The target was a ferritin-like diiron domain-containing protein from Clostridia.

Target sequence: MDFKESKTKVNLMRAFAGESQARNRYDMAAETAKNKKYNIIERLFKYTASQEQAHAKVFYDALKSLNGQTITIDNGSYPVDAYDDILKLLRTSAHNEYEEHDVVYKEFADIVT

Starting binder sequence: NKLLKKLDKAIDKWIEIKTKKDTKDMPYSQHGELEKIFEILAKFFSSEDEEEDEEEEEVLEKMIEIVEELIEENQ

Computed backbone of the complex, before any changes:
């Protein structure tokens, strides 16, 4: 198996796992905003969750040729942002979107080169 | 507050436009747009928490302008 191809499948699985947990975090943030009656913030978090799910699907579709296999990832770093405070949720979400912008852009550049 | 309602309406319109778009592409600009919108809302809630004065109306107008620019970029 090609060494680069082996690293690529692990990176794709990490990306899928990362998007999947991010989707769940945004869904929970939307529920917090709904409970506090911040309708626009709820809709924003729900929109964001739907985008993370779409991203997860892109990464998972790229793994279809490996159907039937289990890919082990041995590290992951994911935030815990289950705040009840809307300001804190907004601040951590802004930070996390900044981080994902850097990561997605860098991964795309690596693939193209 | 009239400016706050305008900001809320602008963000809602941005969401509506983005929701109608197909998400099949890898939307790198969406992360940047989301960062900006989350920052705008966080700044608004931070200002409300600090009981900012009338000078914050200029800040709100700038926030609305940023969201309206994002809307135009998506049309």
């Amino acid at each position: 198996m090609d060494f680069k191809e082996s690293k690529t499948k692990v990176n794709l699985m990490r990306a899928f796992a990362g998007e999947s947990q991010a989707r769940n975090r945004y869904d929970m943030a939307a529920e917090t905003a709904k409970n506090k009656k911040y309708n626009i913030i709820e809709r924003l978090f729900k929109y964001t969750a739907s985008q993370e799910q779409a991203h997860a699907k892109v990464f998972y579709d790229a793994l279809k040729s490996l159907n039937g296999q289990t890919i082990t990832i041995d590290n992951g770093s994911y935030p815990v942002d289950a705040y009840d405070d809307i300001l804190k949720l907004l601040r951590t979400s802004a930070h996390n979107e900044y981080e994902e912008h850097d990561v997605v852009y860098k991964e795309f550049a690596d693939i193209v080169t | 507050n009239k400016l706050l309602k305008k900001l809320d309406k602008a963000i809602d319109k941005w969401i509506e436009i983005k929701t109608k778009k197909d998400t099949k592409d890898m939307p790198y600009s969406q992360h940047g747009e989301l960062e900006k919108i989350f920052e705008i809302l966080a700044k608004f809630f931070s200002s409300e928490d600090e009981e900012e004065d009338e000078e914050e109306e200029e800040v709100l107008e700038k926030m609305i302008e940023i969201v309206e620019e994002l809307i135009e970029e998506n049309q």

All structures and binding outcomes here are predictions, and none was checked by experiment.

## Variant 1: L34F

L34, in the binder's second helix, lay against target Y47, T48 and E97. With L34F, computed binding went down, and the starting sequence remained the working design. The variant could not be placed reliably on the target. A rigid aromatic ring may have been too bulky for the space that leucine filled.

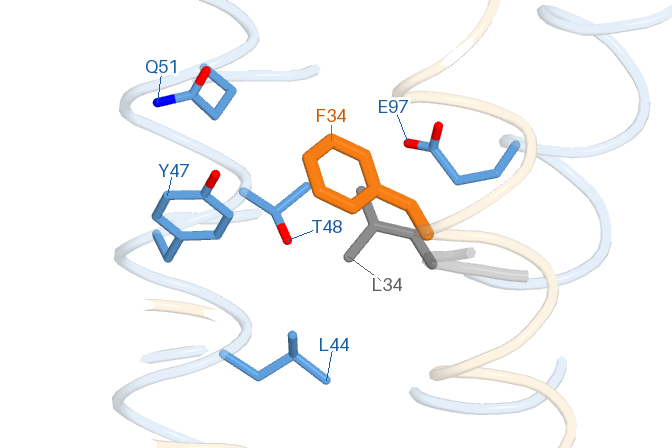
L34F near target L44, Y47, T48, Q51 and E97, with the old side chain in gray, the new one in orange and target residues in blue. The close-ups each come from a single predicted structure, whose polar contacts are dashed; the text goes by what most predictions agree on, which may be fewer bonds.

## Variant 2: I11R + K18D

In the binder's first helix, I11 rested on target I40 and K18 on target Y47. The double mutant was inferior by the score and was dropped. No dependable binding position emerged. Putting a charge against I40 and removing the long chain beside Y47 could each have weakened the packing, but their effects could not be separated.

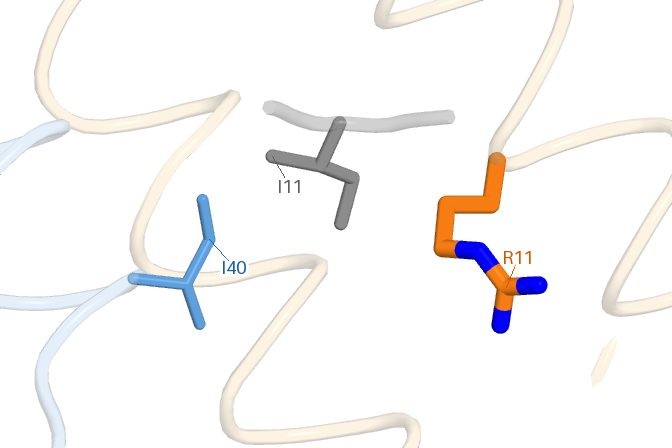
I11R beside target I40, with the variant overlaid on the earlier design's pose.

## Variant 3: K18R + E39S

Binder K18 leaned on target Y47, while E39, in the second helix, only grazed target A94. The pair brought a predicted gain and became the working design. R18 and S39 kept those same contacts. Elsewhere, binder E35 picked up target A94 and binder F38 lost target L90. Arginine's flat guanidinium group may suit a tyrosine ring, though the gain could not be assigned to either mutation.

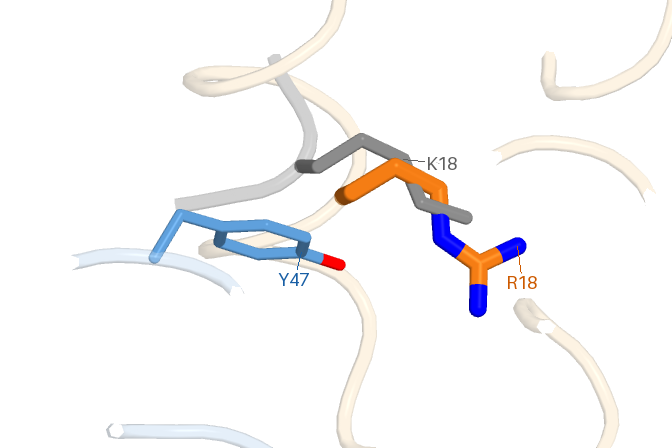
K18R beside target Y47.

## Variant 4: Q30A

Q30, in the loop between the binder's first two helices, touched target Q51 and hydrogen-bonded to target H55. The alanine variant was superior by the score and was carried forward. A30 only brushed target Y47 and Q51, but binder R18 now formed a hydrogen bond to Y47. Trimming the glutamine may have let its neighbors settle more favorably around that tyrosine.

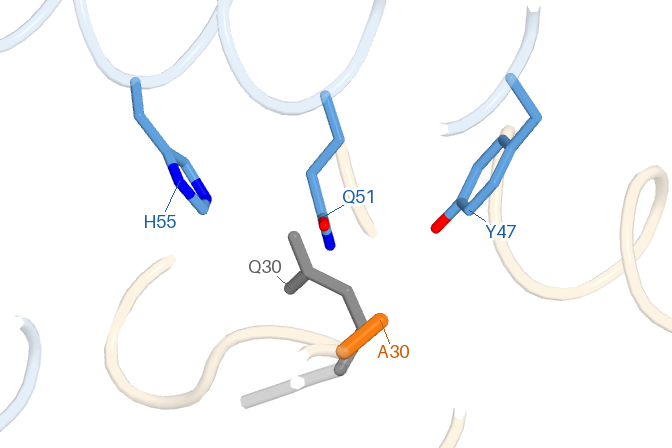
Q30A near target Y47, Q51 and H55.

## Variant 5: I11W

Binder I11 made a hydrophobic contact with target I40. Tryptophan in its place caused a large predicted loss and was not kept. W11 lay on target R43 and L44 instead. Binder D8 also lost its contact with I40, while binder H31 gained one with target H55. The indole was probably too large for isoleucine's site, loosening the first helix's hold on I40.

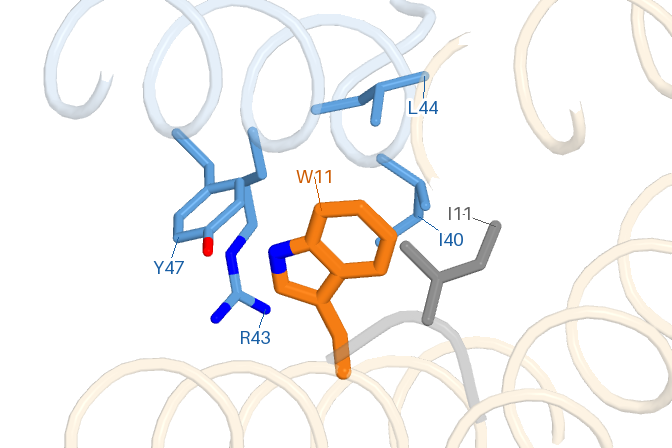
I11W among target I40, R43, L44 and Y47.

## Variant 6: I15E

I15, in the binder's first helix, nestled against target R43 and Y47. Computed binding fell sharply with I15E, leaving the working design unchanged. The complex had no trustworthy arrangement. Although glutamate can pair with arginine, this position seemed to need a nonpolar group against the tyrosine ring and the arginine's stem, where a carboxylate would be costly to bury.

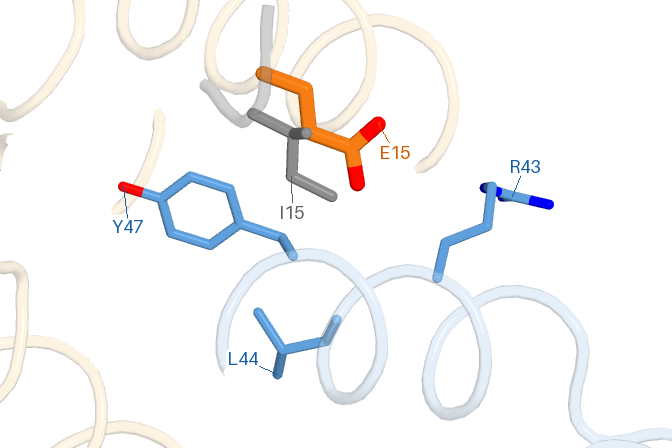
I15E near target R43, L44 and Y47, with the variant overlaid on the earlier design's pose.

## Variant 7: I11D

This mutation put aspartate in place of binder I11, the partner of target I40. The variant was far inferior by the score and was discarded. Its position on the target was uncertain. A short, charged side chain offers little to an isoleucine, and together with the tryptophan result this suggested that both size and nonpolar character mattered here.

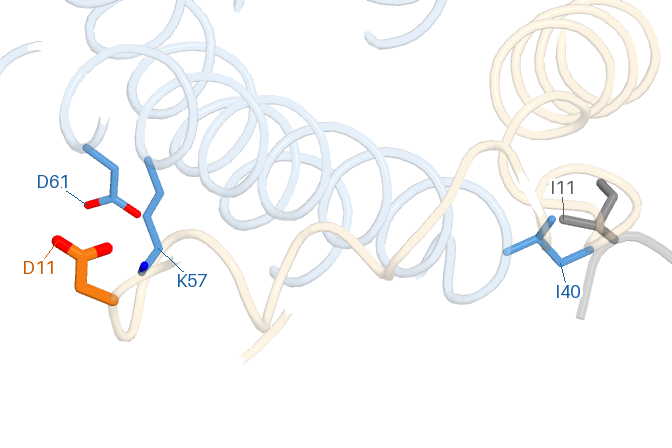
I11D with target I40, K57 and D61, the variant overlaid on the earlier design's pose.

## Variant 8: R18E + A30I

Binder R18 lay along target Y47 and hydrogen-bonded to it, while binder A30 lightly touched target Y47 and Q51. Changing both gave a large predicted loss, so neither change was retained. No convincing docked structure resulted. Glutamate may have undone the arginine's interaction with Y47, and branched isoleucine may have crowded the loop; either or both could have been responsible.

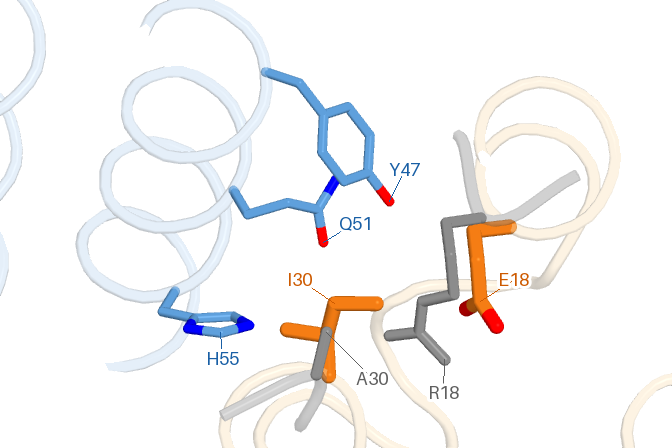
R18E + A30I near target Y47, Q51 and H55.

## Variant 9: S29K + F38I

Binder loop residue S29 skimmed target Q51 and V104. F38, in the second helix, sat among target Y26, L44, F45, S93, A94 and E97. Computed binding went down, and the pair was set aside.

K29 made no lasting target contact. I38 touched target L90, S93 and A94, but no longer reached Y26, L44, F45 or E97. Binder H31 traded target E100 for H55, and binder E35 lost target E97. An underfilled pocket was a plausible cause, although F38I was not tested alone.

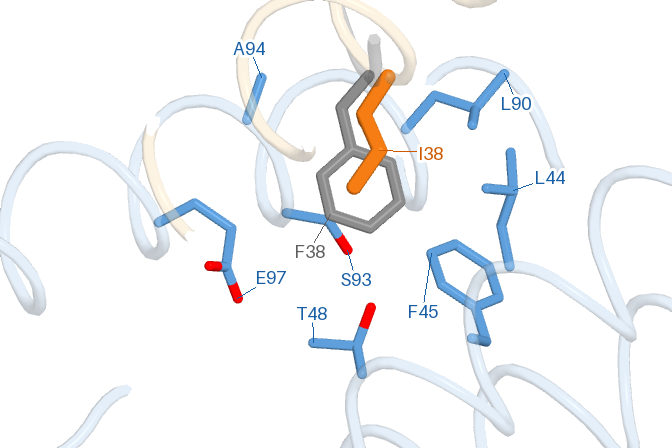
F38I among target L44, F45, T48, L90, S93, A94 and E97.

## Variant 10: I11L + R18E + D22N + L41H

In the binder's first helix, I11 contacted target I40, and R18 and D22 both hydrogen-bonded to target Y47. In the second, L41 rested on target L90. The combination was much inferior by the score and was abandoned. It could not be positioned with confidence. Histidine brought polarity to a hydrophobic patch while two partners of Y47 were altered, so even the conservative I11L could not be judged separately.

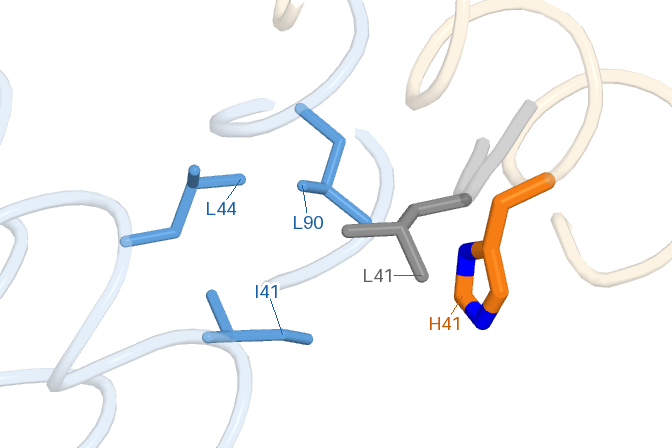
L41H near target I41, L44 and L90, with the variant overlaid on the earlier design's pose.

## Variant 11: L34N

Binder L34 filled the space beside target Y47, T48 and E97. Asparagine there produced a predicted loss, and leucine stayed. N34 touched E97 and hydrogen-bonded to it and to target Q51, but gave up the packing on Y47 and T48. The new bonds apparently did not repay that cost. With phenylalanine also disfavored, the site seemed to prefer a medium-sized aliphatic side chain.

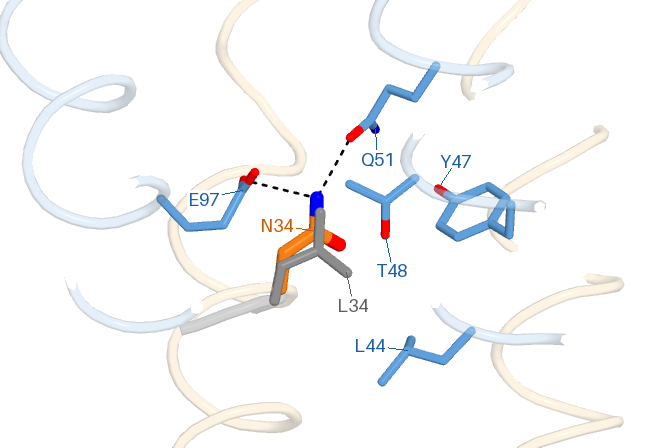
L34N among target L44, Y47, T48, Q51 and E97.

## Variant 12: K36I

K36, in the binder's second helix, had no consistent contact with the target. Computed binding went up with K36I, and it joined the working design. I36 had no consistent target contact either, so the contacts did not explain the gain.

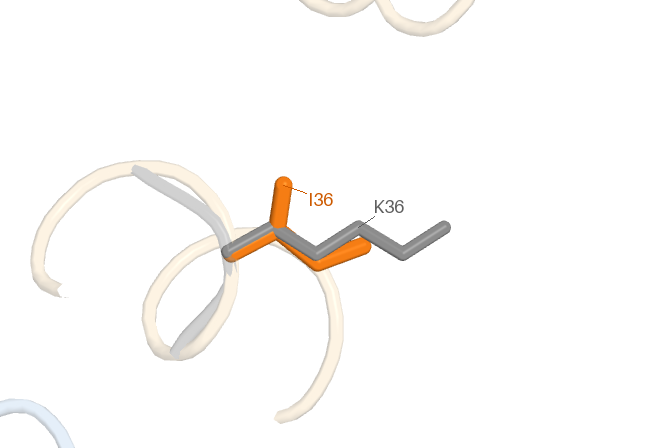
K36I, with no target residue near enough to be drawn.

## Variant 13: R18N + L34Q

Binder R18 packed against and hydrogen-bonded to target Y47, and binder L34 touched target Y47, T48 and E97. The variant suffered a large predicted loss and went no further.

N18 still touched Y47 but without the hydrogen bond, and Q34 retained only E97. Binder D22 lost its bond to Y47 as well, and binder M26 and F38 lost target V58 and L90, respectively. Binder H31 gained a hydrogen bond to target E100. The two mutations probably weakened the grip on Y47 together.

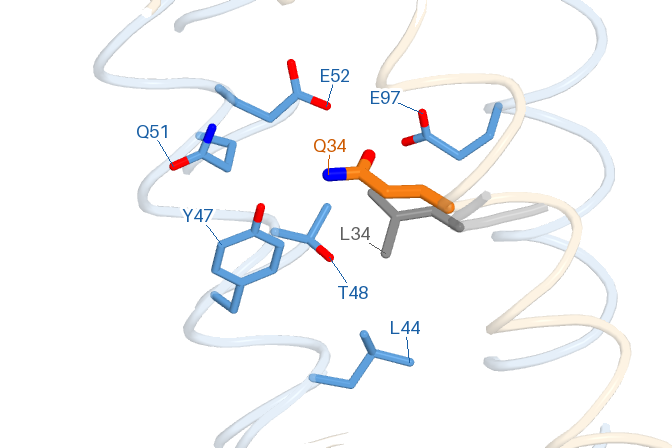
L34Q among target L44, Y47, T48, Q51, E52 and E97.

## Variant 14: E35A

E35, in the binder's second helix, lay against target A94, E97 and Y98. E35A was superior by the score and became the working design. A35 kept E97 and Y98. Binder P27 gained target H55 and V58, and binder L41 gained target I41, while binder M26 lost H55 and binder A42 lost target L90. Removing a negative charge next to E97 likely eased repulsion, and alanine also suits a helix.

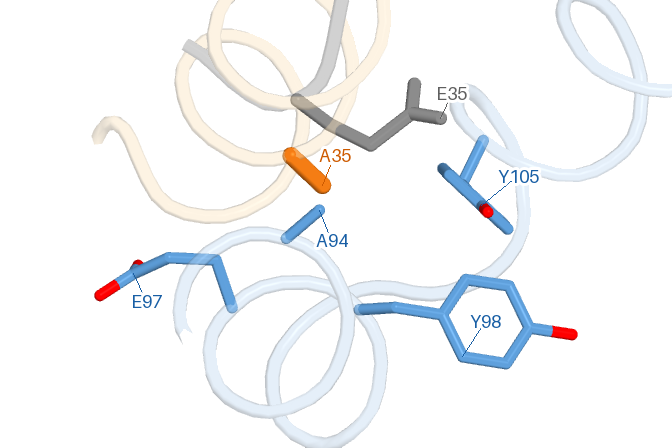
E35A near target A94, E97, Y98 and Y105.

## Variant 15: D12N + E16D + I37L + S46E

Binder D12 formed a salt bridge with target R43, and binder E16 had no regular partner. Further along the binder, I37 touched target L44 and S46 touched target L87. Together the mutations gave a predicted gain, and all were adopted.

N12 packed on target I40 and hydrogen-bonded to R43, including through the backbone, while D16 took over the salt bridge. L37 kept L44, and E46 kept L87 while adding a salt bridge to target R91. Binder A42 regained target L90, whereas binder D8 lost I40 and R43. Pairing acids with both arginines may have helped, but no mutation was isolated.

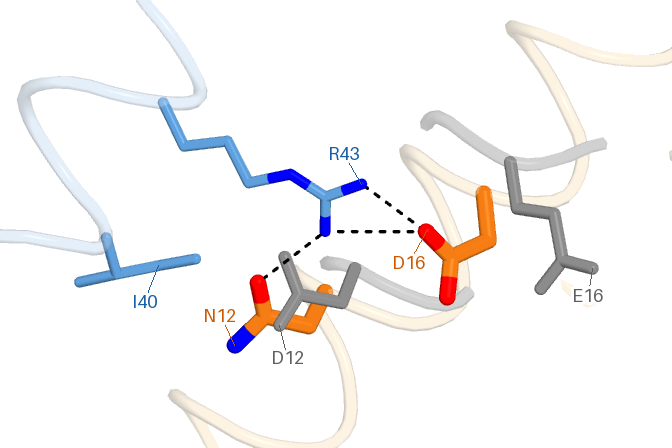
D12N + E16D beside target I40 and R43.

## Variant 16: S29N + H31S

Binder S29 had no persistent target contact at this stage. H31, near the start of the second helix, hydrogen-bonded to target E97 and touched target E100. Computed binding was essentially unchanged, and the working design was retained.

N29 grazed target Q51 and H55, and S31 kept E100 but lost the bond to E97. Binder D22 gained packing on target Y47 and binder Y28 a backbone hydrogen bond to H55, while binder N12 lost its backbone bond to target R43. These shifts may have offset one another.

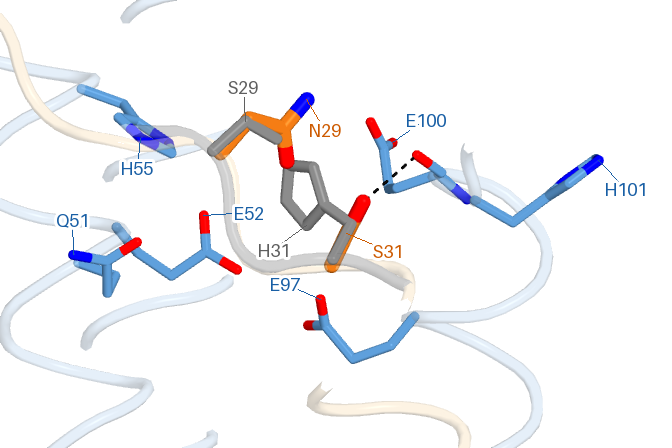
S29N + H31S near target Q51, E52, H55, E97, E100 and H101.

## The resulting design and what the target favors

Variant 15 was the best design overall, far superior to the start by the score, with a confidently predicted interface. It carried D12N + E16D + K18R + Q30A + E35A + K36I + I37L + E39S + S46E.

Final binder sequence: NKLLKKLDKAINKWIDIRTKKDTKDMPYSAHGELAILFSILAKFFESEDEEEDEEEEEVLEKMIEIVEELIEENQ

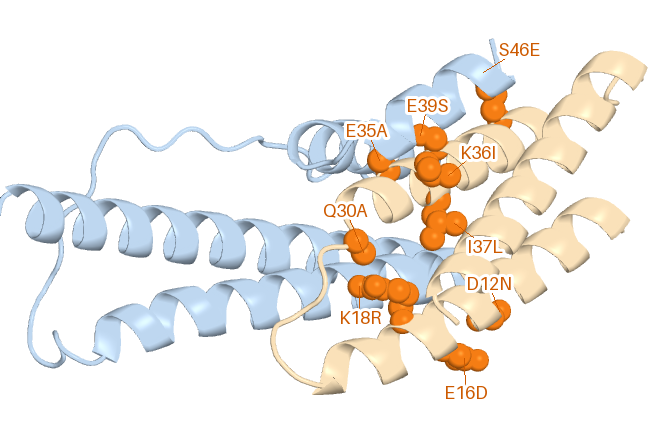
The whole final complex, with the target in pale blue, the binder in pale orange and side chains that differ from the start as orange spheres.

In this model, binder I36 did reach target V104, Y105 and F108, and binder S39, I40, M63 and I66 also met F108. Those contacts had not been evident when K36I was introduced, so they offered only a tentative explanation for its gain.

The predictions favored a well-fitted hydrophobic core. Its clearest requirements were binder I11 on target I40, I15 on target R43, L44 and Y47, and L34 on target L44, Y47, T48 and E97. Each appeared to need a medium-sized aliphatic side chain. Less directly, the results supported an aromatic ring at binder 38, in the pocket lined by target Y26, L44 and F45, and a nonpolar residue at binder 41 against target I41 and L90.

Around that core, the predictions favored alanine at binder 30 and 35. Arginine at 18 facing target Y47, and acids at 16 and 46 facing target R43 and R91, were favored as parts of combined changes. They argued against charges at binder 11 and 15, large rings at 11 and 34, an acid at 35 beside target E97, and trading the packing at 34 for hydrogen bonds.